# Side-chain swaps in a minibinder against Treponema FliS

The target is the flagellar secretion chaperone FliS from Treponema.

Target sequence: MSYNSQAAAAYKETSVKTASPGSLILMLYTEGIKEINLAISKMRVPKIPAKDIEAINNHIIKAQEIITELMAALDMDIGGEIAANLLSIYSYFNQQLLTANLKKDYKPLLDVSSMMQELYDVWKQILESQPVPQRSEVSVGVNIAG

Starting binder sequence: SDSEEERREVRRVIAALRAYLRRRRRLASAISRYEAIAADDDDDDDDDDEADELLEEILELLDQIEDVREFIEAYPDNLDERPRRRR

In silico complex, binder last:
Amino acid sequence: MSYNSQAAAAYKETSVKTASPGSLILMLYTEGIKEINLAISKMRVPKIPAKDIEAINNHIIKAQEIITELMAALDMDIGGEIAANLLSIYSYFNQQLLTANLKKDYKPLLDVSSMMQELYDVWKQILESQPVPQRSEVSVGVNIAG
Amino acid sequence: SDSEEERREVRRVIAALRAYLRRRRRLASAISRYEAIAADDDDDDDDDDEADELLEEILELLDQIEDVREFIEAYPDNLDERPRRRR
């Protein structure tokens, strides 16, 4: 039978294998955005109550730790330009969180939260969809029969 | 100015990921159509030509998405496999 039928079979098998790990990315994004928004809610007031300063610091630090985890998992060898761009973006987010915390200015946090939400939305669409086979699996579809 | 450049960089990443998603959807559609032709027991010449065109499109799409696909599949695994106190 034709080489083409083996390519389709390889595709289906690969899709099953890669369905489960993506929820951690989405969970980290969700938690990071939540911490940033909690900080915003306490800072977006006429005068920040003294009792809220420690909580604001903790929210921002938690968000920075989450973003640092996202940075640390990037593989620059595999990821090429996208990984490099994400590293730059995450570094920028952490710097903006630091600046916002030092100045007690919520406006940089609004920008970070908005950009993280945009990234979350596209990650969610990708990670909750079926993956596709590798090029090499299609090109050597004969190996799947072995 | 710095903020605007970083927003443009976010948009570039989002655009690349959306292009990947569009191509993945096209790929899934082409594979489904290819499989439907293969399942048809009426093996006429028009079906053979369409199958050849679909396979060519499938291989081109796989080439176009390969770098982004590798990154997307590795990144969740890297997060899962990193030594962490919470793991």

Every structure and outcome here was computed, and none has been confirmed by experiment.

1. With the binder swap Asp63→Glu, predicted binding was essentially unaffected. Asp63, in the binder's second helix, had rested against target Arg135 and formed a salt bridge with it. Glutamate kept the negative charge on a longer side chain but only grazed that arginine, which suggested that the bridge contributed little. The starting design remained the running best.

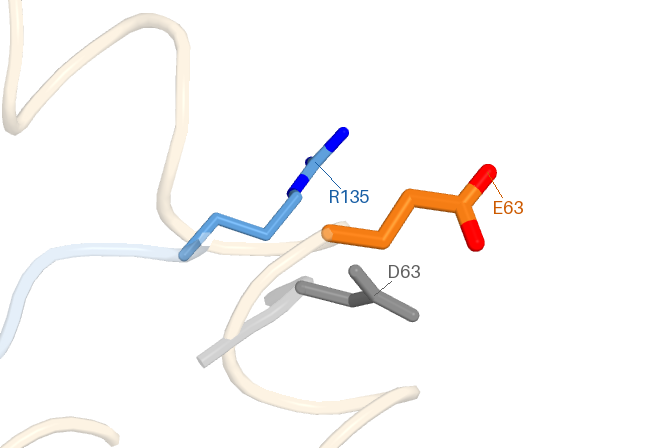
Asp63→Glu beside target Arg135, with the old side chain in gray, the new one in orange and target residues in blue. In every panel, a dashed line is a polar contact in that particular model; only those that persist from model to model count as bonds in the text.

2. The next change, Arg69→Gln, left the binder's modelled hold neither much tighter nor much looser. Arg69, also in the second helix, had leaned on target Gln134, whereas the shorter, neutral glutamine found no lasting partner. As in the first candidate, binder Tyr34 and Glu35 also let go of target Asn4 and Ala8, apparently at little cost. The swap was not kept.

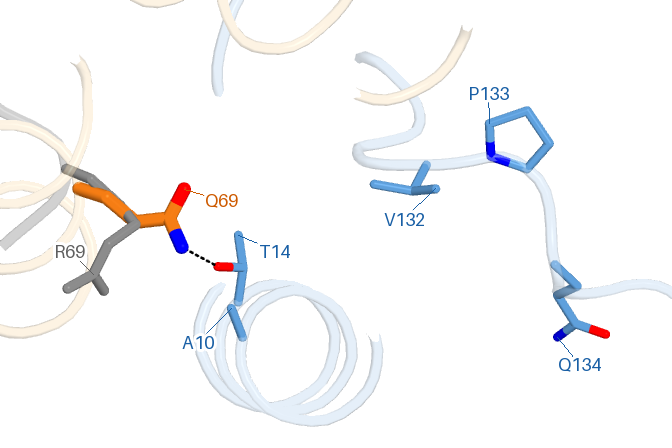
Arg69→Gln with target Val132, Pro133 and Gln134 among the residues drawn.

3. Under Tyr34→Asn and Pro76→His together, predicted binding was far worse. Tyr34, in the first helix, had hydrogen-bonded to target Asn4, and Pro76, in the second, had nestled against target Pro21, Gly22 and Ile25. Neither replacement held a contact, and the binder shifted on the target. Since Tyr34 had already left Asn4 without penalty, a larger, polar histidine in a close-fitting site was the likelier cause, although this candidate could not separate the two. Both swaps were discarded.

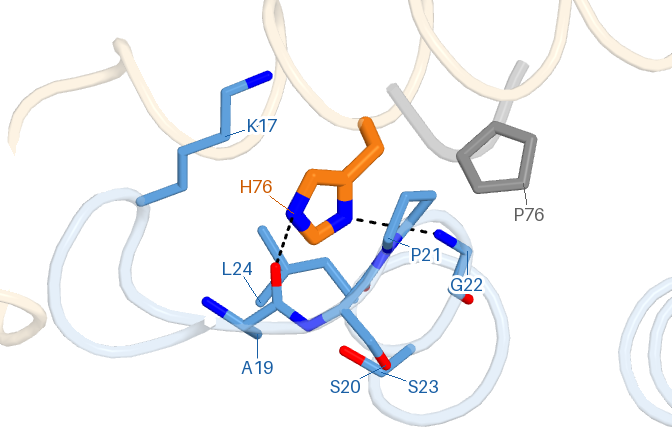
Pro76→His near target Ser20, Pro21, Gly22 and their neighbours.

4. Once Arg69→Ala was made, the computed interaction stayed about as strong as in the running best. Trimming the side chain to a methyl group removed its contact with target Gln134. The binder also shifted, and its Arg24 and Leu27 came away from target Val132. With glutamine and alanine both tolerated, Arg69 looked dispensable, but there was no gain to carry forward.

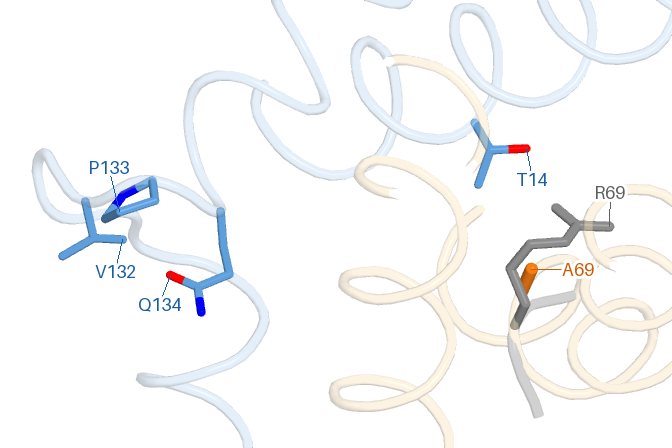
Arg69→Ala with target Thr14, Val132, Pro133 and Gln134.

5. The predicted consequence of Arg84→Glu was largely preserved binding. Arg84, in the binder's tail, had formed a salt bridge with target Glu69, and reversing the charge ended that pairing. An exposed bridge from a flexible loop is often worth little because water competes for both charges, which may explain the tolerance. The running best stood.

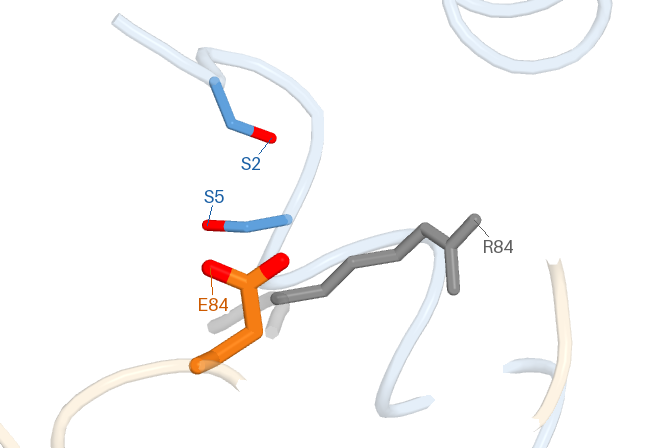
Arg84→Glu with target Ser2 and Ser5, the old binder being laid onto the new pose.

6. According to the prediction, Val13→Arg left binding about where it was. Val13, in the first helix, had sat against target Asn85, Leu86 and Ile89. Arginine gave up Leu86 but kept the other two, reached Ser88 and hydrogen-bonded to Asn85. Its long aliphatic stem could plausibly stand in for valine while the charged tip found polar surroundings. Nearby, binder Arg11 gained a salt bridge to target Glu118, while binder Glu9 lost its hydrogen bond to target Ser88. The swap was not adopted.

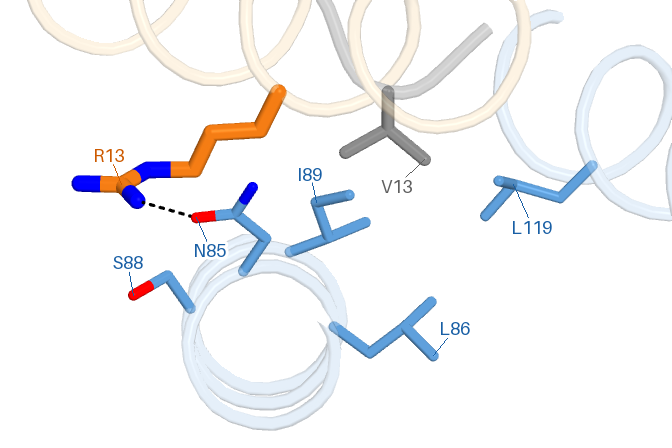
Val13→Arg among target Asn85, Leu86, Ser88, Ile89 and Leu119.

7. With Glu66→Trp and Phe71→Leu, both in the second helix, predicted binding suffered. Glu66 had only brushed target Gln134 and Arg135, and tryptophan made no stable contact. Phe71 had filled a hydrophobic pocket lined by target Leu74, Gly79, Ile82, Ala83, Leu86 and Trp123, whose walls the smaller leucine scarcely reached. An underfilled pocket was the natural explanation, though a cost from the tryptophan could not be excluded. Neither swap was kept.

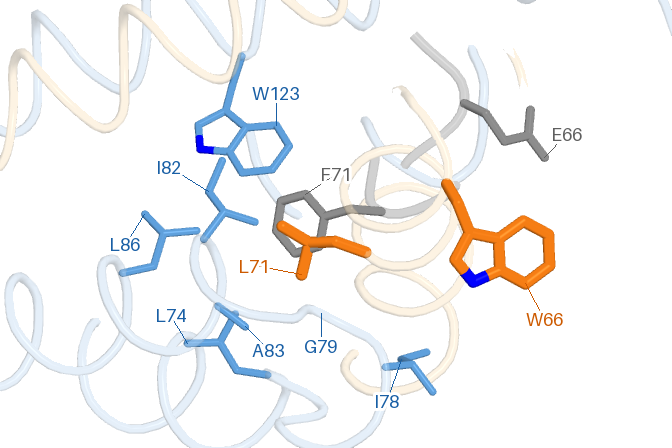
Phe71→Leu and Glu66→Trp, with target Leu74, Ile82, Leu86 and Trp123 among the residues drawn.

8. The paired change Leu17→Asn and Leu59→Met made the modelled hold far looser. Leu17, in the first helix, had lain against target Ile82, Val122 and Ile126, and asparagine retained only Val122. In the second helix, methionine kept Leu59's packing against target Arg135 and Val138 and added Ser139, but the backbone hydrogen bond to Arg135 disappeared. Placing a polar amide on a greasy surface probably cost more than exchanging one hydrophobic side chain for another, though neither swap was tried alone. The pair was dropped.

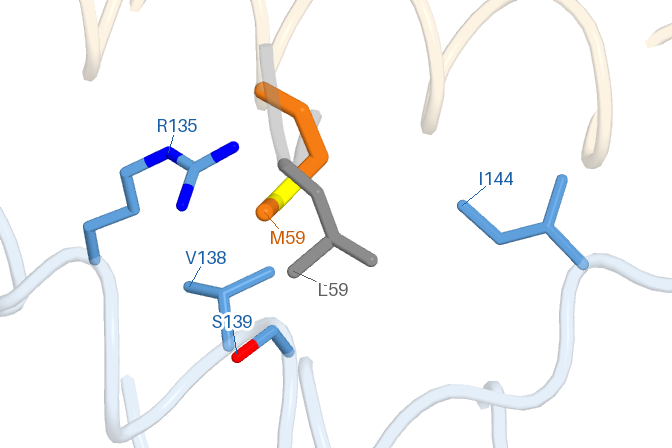
Leu59→Met beside target Arg135, Val138, Ser139 and Ile144.

9. Under Arg82→Gly, predicted binding was much the same. Arg82, at the end of the second helix, had touched target Ala72 and Ala73. Glycine had no side chain to offer them, while binder Leu79 picked up a contact with target Leu70. The arginine's packing therefore seemed peripheral. The starting design was still the running best.

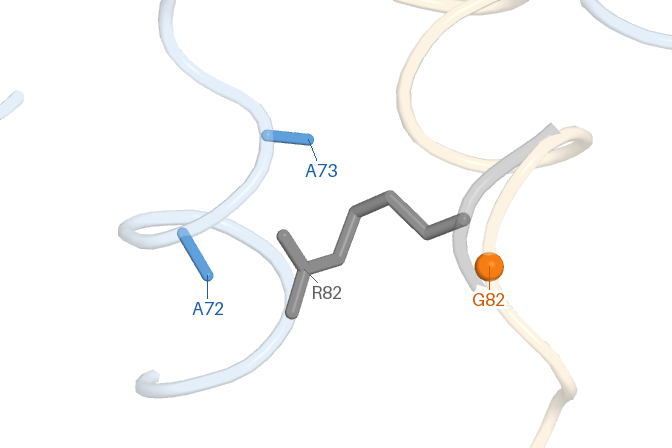
Arg82→Gly next to target Ala72 and Ala73.

10. Once Tyr20→Trp and Glu66→Val were made, the computed interaction was severely undermined. Tryptophan, in the first helix, lay on target Ile126 just as tyrosine had, and valine lost Glu66's faint touch on target Gln134 and Arg135. One helical turn from position 20, binder Arg24 lost its packing on target Ile126 and its hydrogen bond to Ser129, touching Gln130 instead. The larger ring may have displaced it, or valine, a poor helix former, may have unsettled the second helix. The contacts did not establish why the drop was so large, and both swaps were rejected.

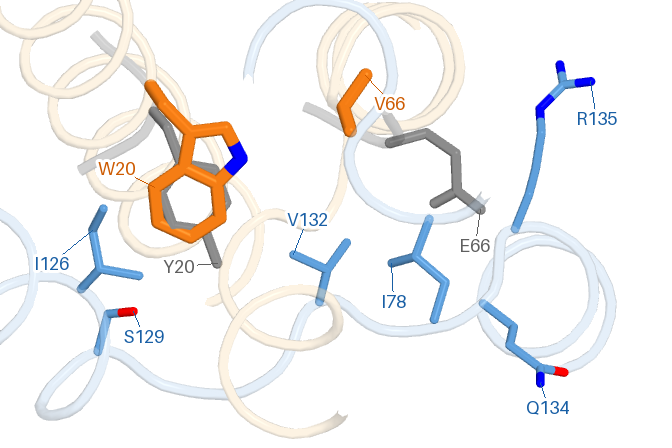
Tyr20→Trp and Glu66→Val, with target Ile126, Ser129, Gln134 and Arg135 among the residues drawn.

11. Asn78→Gln combined with Arg86→Met resulted in roughly preserved binding in the prediction. Asn78, in the second helix, had hydrogen-bonded to the backbone of target Ala73. The longer glutamine still touched that residue but lost the bond. Methionine in the tail removed Arg86's salt bridge with target Glu69, and binder Tyr75 also lost its hydrogen bond to target Tyr90. None of these polar links appeared essential, and the running best did not change.

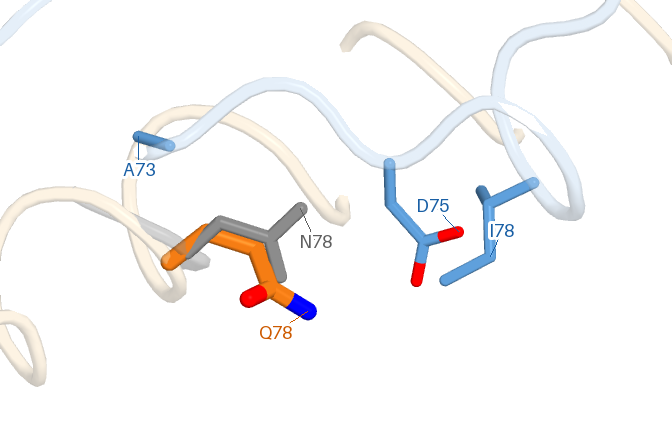
Asn78→Gln beside target Ala73, Asp75 and Ile78.

12. According to the prediction, Asn78→Trp decreased binding. Tryptophan lost both the hydrogen bond and the packing with target Ala73, found no replacement, and the binder moved into a different pose. Glutamine had forfeited the same bond without evident harm, so the trouble more likely lay in fitting a bulky, rigid ring where a slim amide had been. Asn78 was retained.

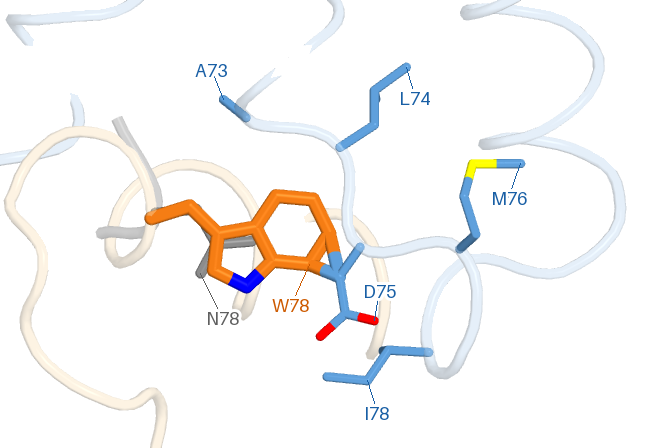
Asn78→Trp with target Ala73, Leu74, Asp75, Met76 and Ile78.

13. With Glu6→Pro and Leu62→Phe, predicted binding improved. Proline, near the start of the first helix, kept the contact that Glu6 had made with target Tyr92. In the second helix, Leu62 had rested on target Arg135 and Val138, and phenylalanine extended that coverage to Gln134. Binder Val13 also reached target Leu119 as binder Ile14 left it. A broad ring may have suited this target loop, while proline may have offered Tyr92 a more rigid, nonpolar partner. The credit could not be divided, and both swaps entered the new running best.

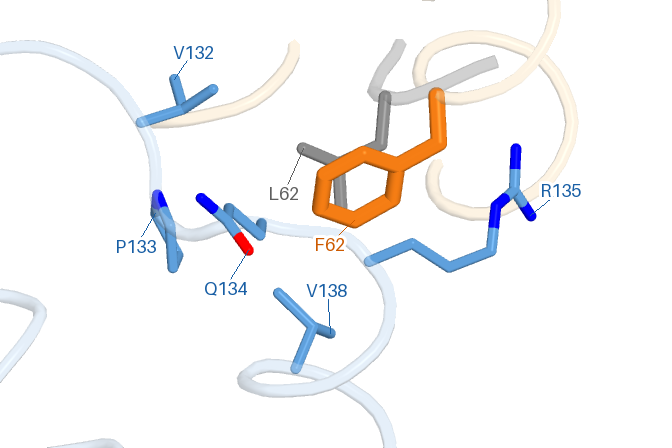
Leu62→Phe beside target Val132, Pro133, Gln134, Arg135 and Val138.

14. The change Asp80→Asn made the modelled hold no appreciably tighter or looser than that of the new running best. Asp80, late in the second helix, had skimmed target Leu24, and asparagine skimmed both Leu24 and Pro21. Removing a charge can help beside a hydrophobic surface, but this side chain was probably too marginally involved to benefit. The swap was left out.

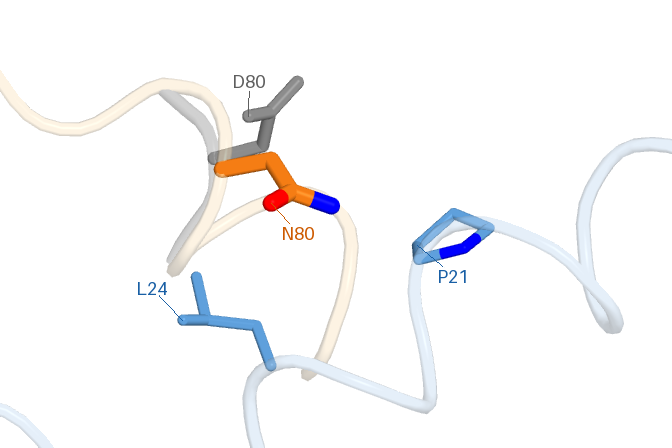
Asp80→Asn near target Pro21 and Leu24.

15. Under Glu9→His and Arg69→Ser, computed binding was essentially unaffected. Histidine, in the first helix, kept Glu9's contact with target Ile89 and added a hydrogen bond to Asn85. Arg69 had no persistent partner in this running best, and neither did serine. A new hydrogen bond at an exposed edge often just replaces one to water, which would fit the lack of gain. Neither swap was carried forward.

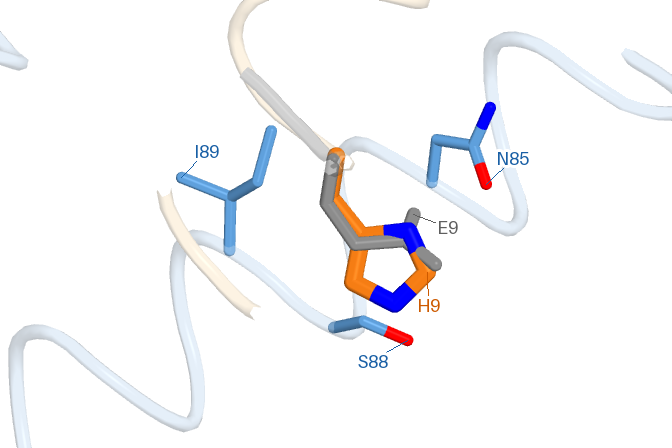
Glu9→His beside target Asn85, Ser88 and Ile89.

16. Once Glu66→Thr was made, the predicted interaction remained on a par with the running best. Neither side chain engaged the target consistently. Threonine is branched like valine, so its tolerance here hinted that the losses in candidates 7 and 10 came mainly from Phe71→Leu and Tyr20→Trp. That remained an inference, because both the substitute and the parent design differed. Glu66 stayed.

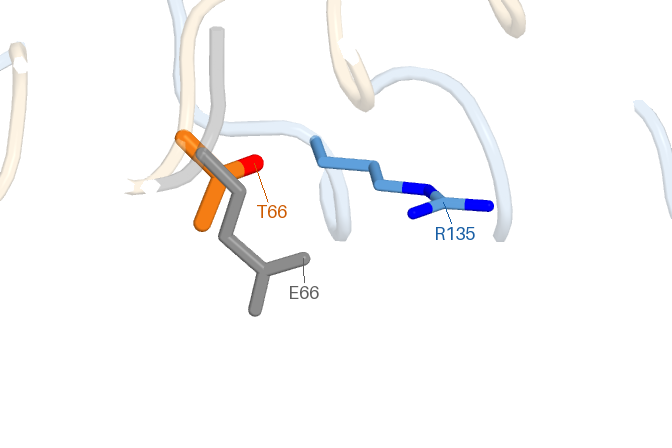
Glu66→Thr near target Arg135.

17. The modelled consequence of Leu21→Met and Glu70→Asp was binding of about the same strength. Methionine, in the first helix, covered target Gln125 and Ile126 as leucine had. Aspartate, in the second, made the same glancing contact with target Ile78 as glutamate. Each swap conserved the chemistry of its position, and neither was kept.

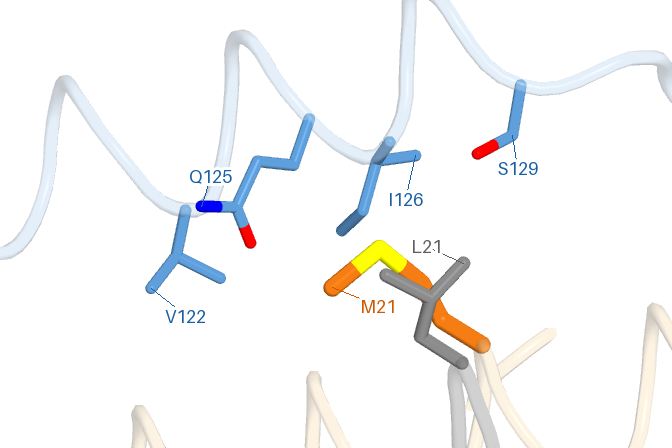
Leu21→Met with target Val122, Gln125, Ile126 and Ser129.

18. According to the prediction, Pro76→Val increased binding. Valine kept proline's contacts with target Pro21 and Gly22 but not Ile25, and nearby binder Ala74 settled against target Ile78. The contacts alone did not explain the gain. One possibility was that valine restored the backbone amide hydrogen that proline lacks, easing the helix while staying compact and nonpolar. Histidine in candidate 3 would have restored it too, but with a size and polarity that may not have fitted. The swap was kept.

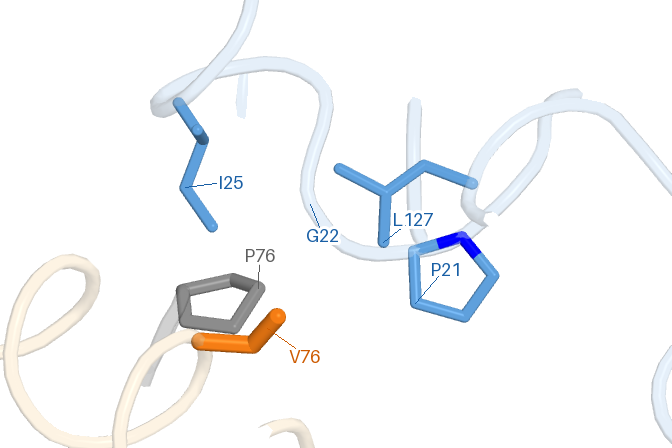
Pro76→Val with target Pro21, Gly22, Ile25 and Leu127.

The best design overall carried Glu6→Pro, Leu62→Phe and Pro76→Val. It was predicted to bind far better than the starting design, with a confidently modelled interface.

Final binder sequence: SDSEEPRREVRRVIAALRAYLRRRRRLASAISRYEAIAADDDDDDDDDDEADELLEEILELFDQIEDVREFIEAYVDNLDERPRRRR

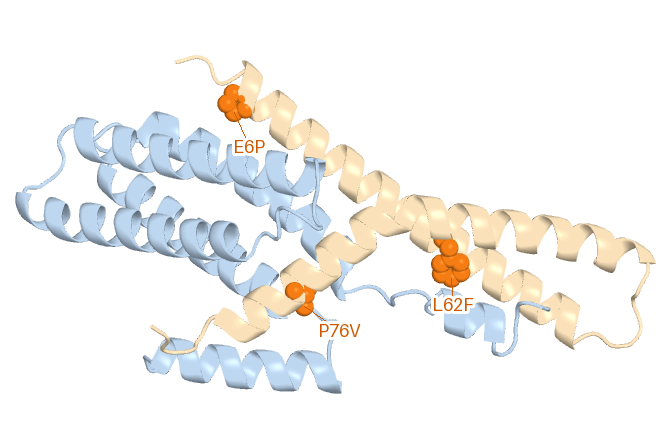
The whole final complex, with the target in pale blue, the binder in pale orange and the side chains that differ from the start as orange spheres.

Against FliS, the predictions favor a well-fitted hydrophobic core. In the binder's first helix, Val10, Val13, Ile14 and Leu17 covered the target surface formed by Ile82, Leu86, Ile89, Leu119, Val122 and Ile126. Position 17 appeared to need a nonpolar side chain, whereas 13 accepted arginine and 21 accepted methionine. In the second helix, the predictions favor a full aromatic ring at 71, in the pocket by target Leu74, Leu86 and Trp123. Its neighbours Ile72 and Tyr75 also lay against Trp123, though they were never varied.

Around that core, the predictions favor a compact nonpolar residue at binder position 76, ideally valine, facing target Pro21 and Gly22, and a slim amide at 78 beside target Ala73. They also favor, as a pair, proline at 6 against target Tyr92 and phenylalanine at 62 against target Gln134, Arg135 and Val138.

The predictions disfavor tryptophan at binder position 78 and, less certainly because these came in paired swaps, asparagine at 17, tryptophan at 20, leucine at 71 and histidine at 76. Changing the charged binder residues at 63, 69, 80, 82, 84 and 86 made little computed difference, so side-chain fit on the target's nonpolar surfaces appeared to matter more than salt bridges around the rim.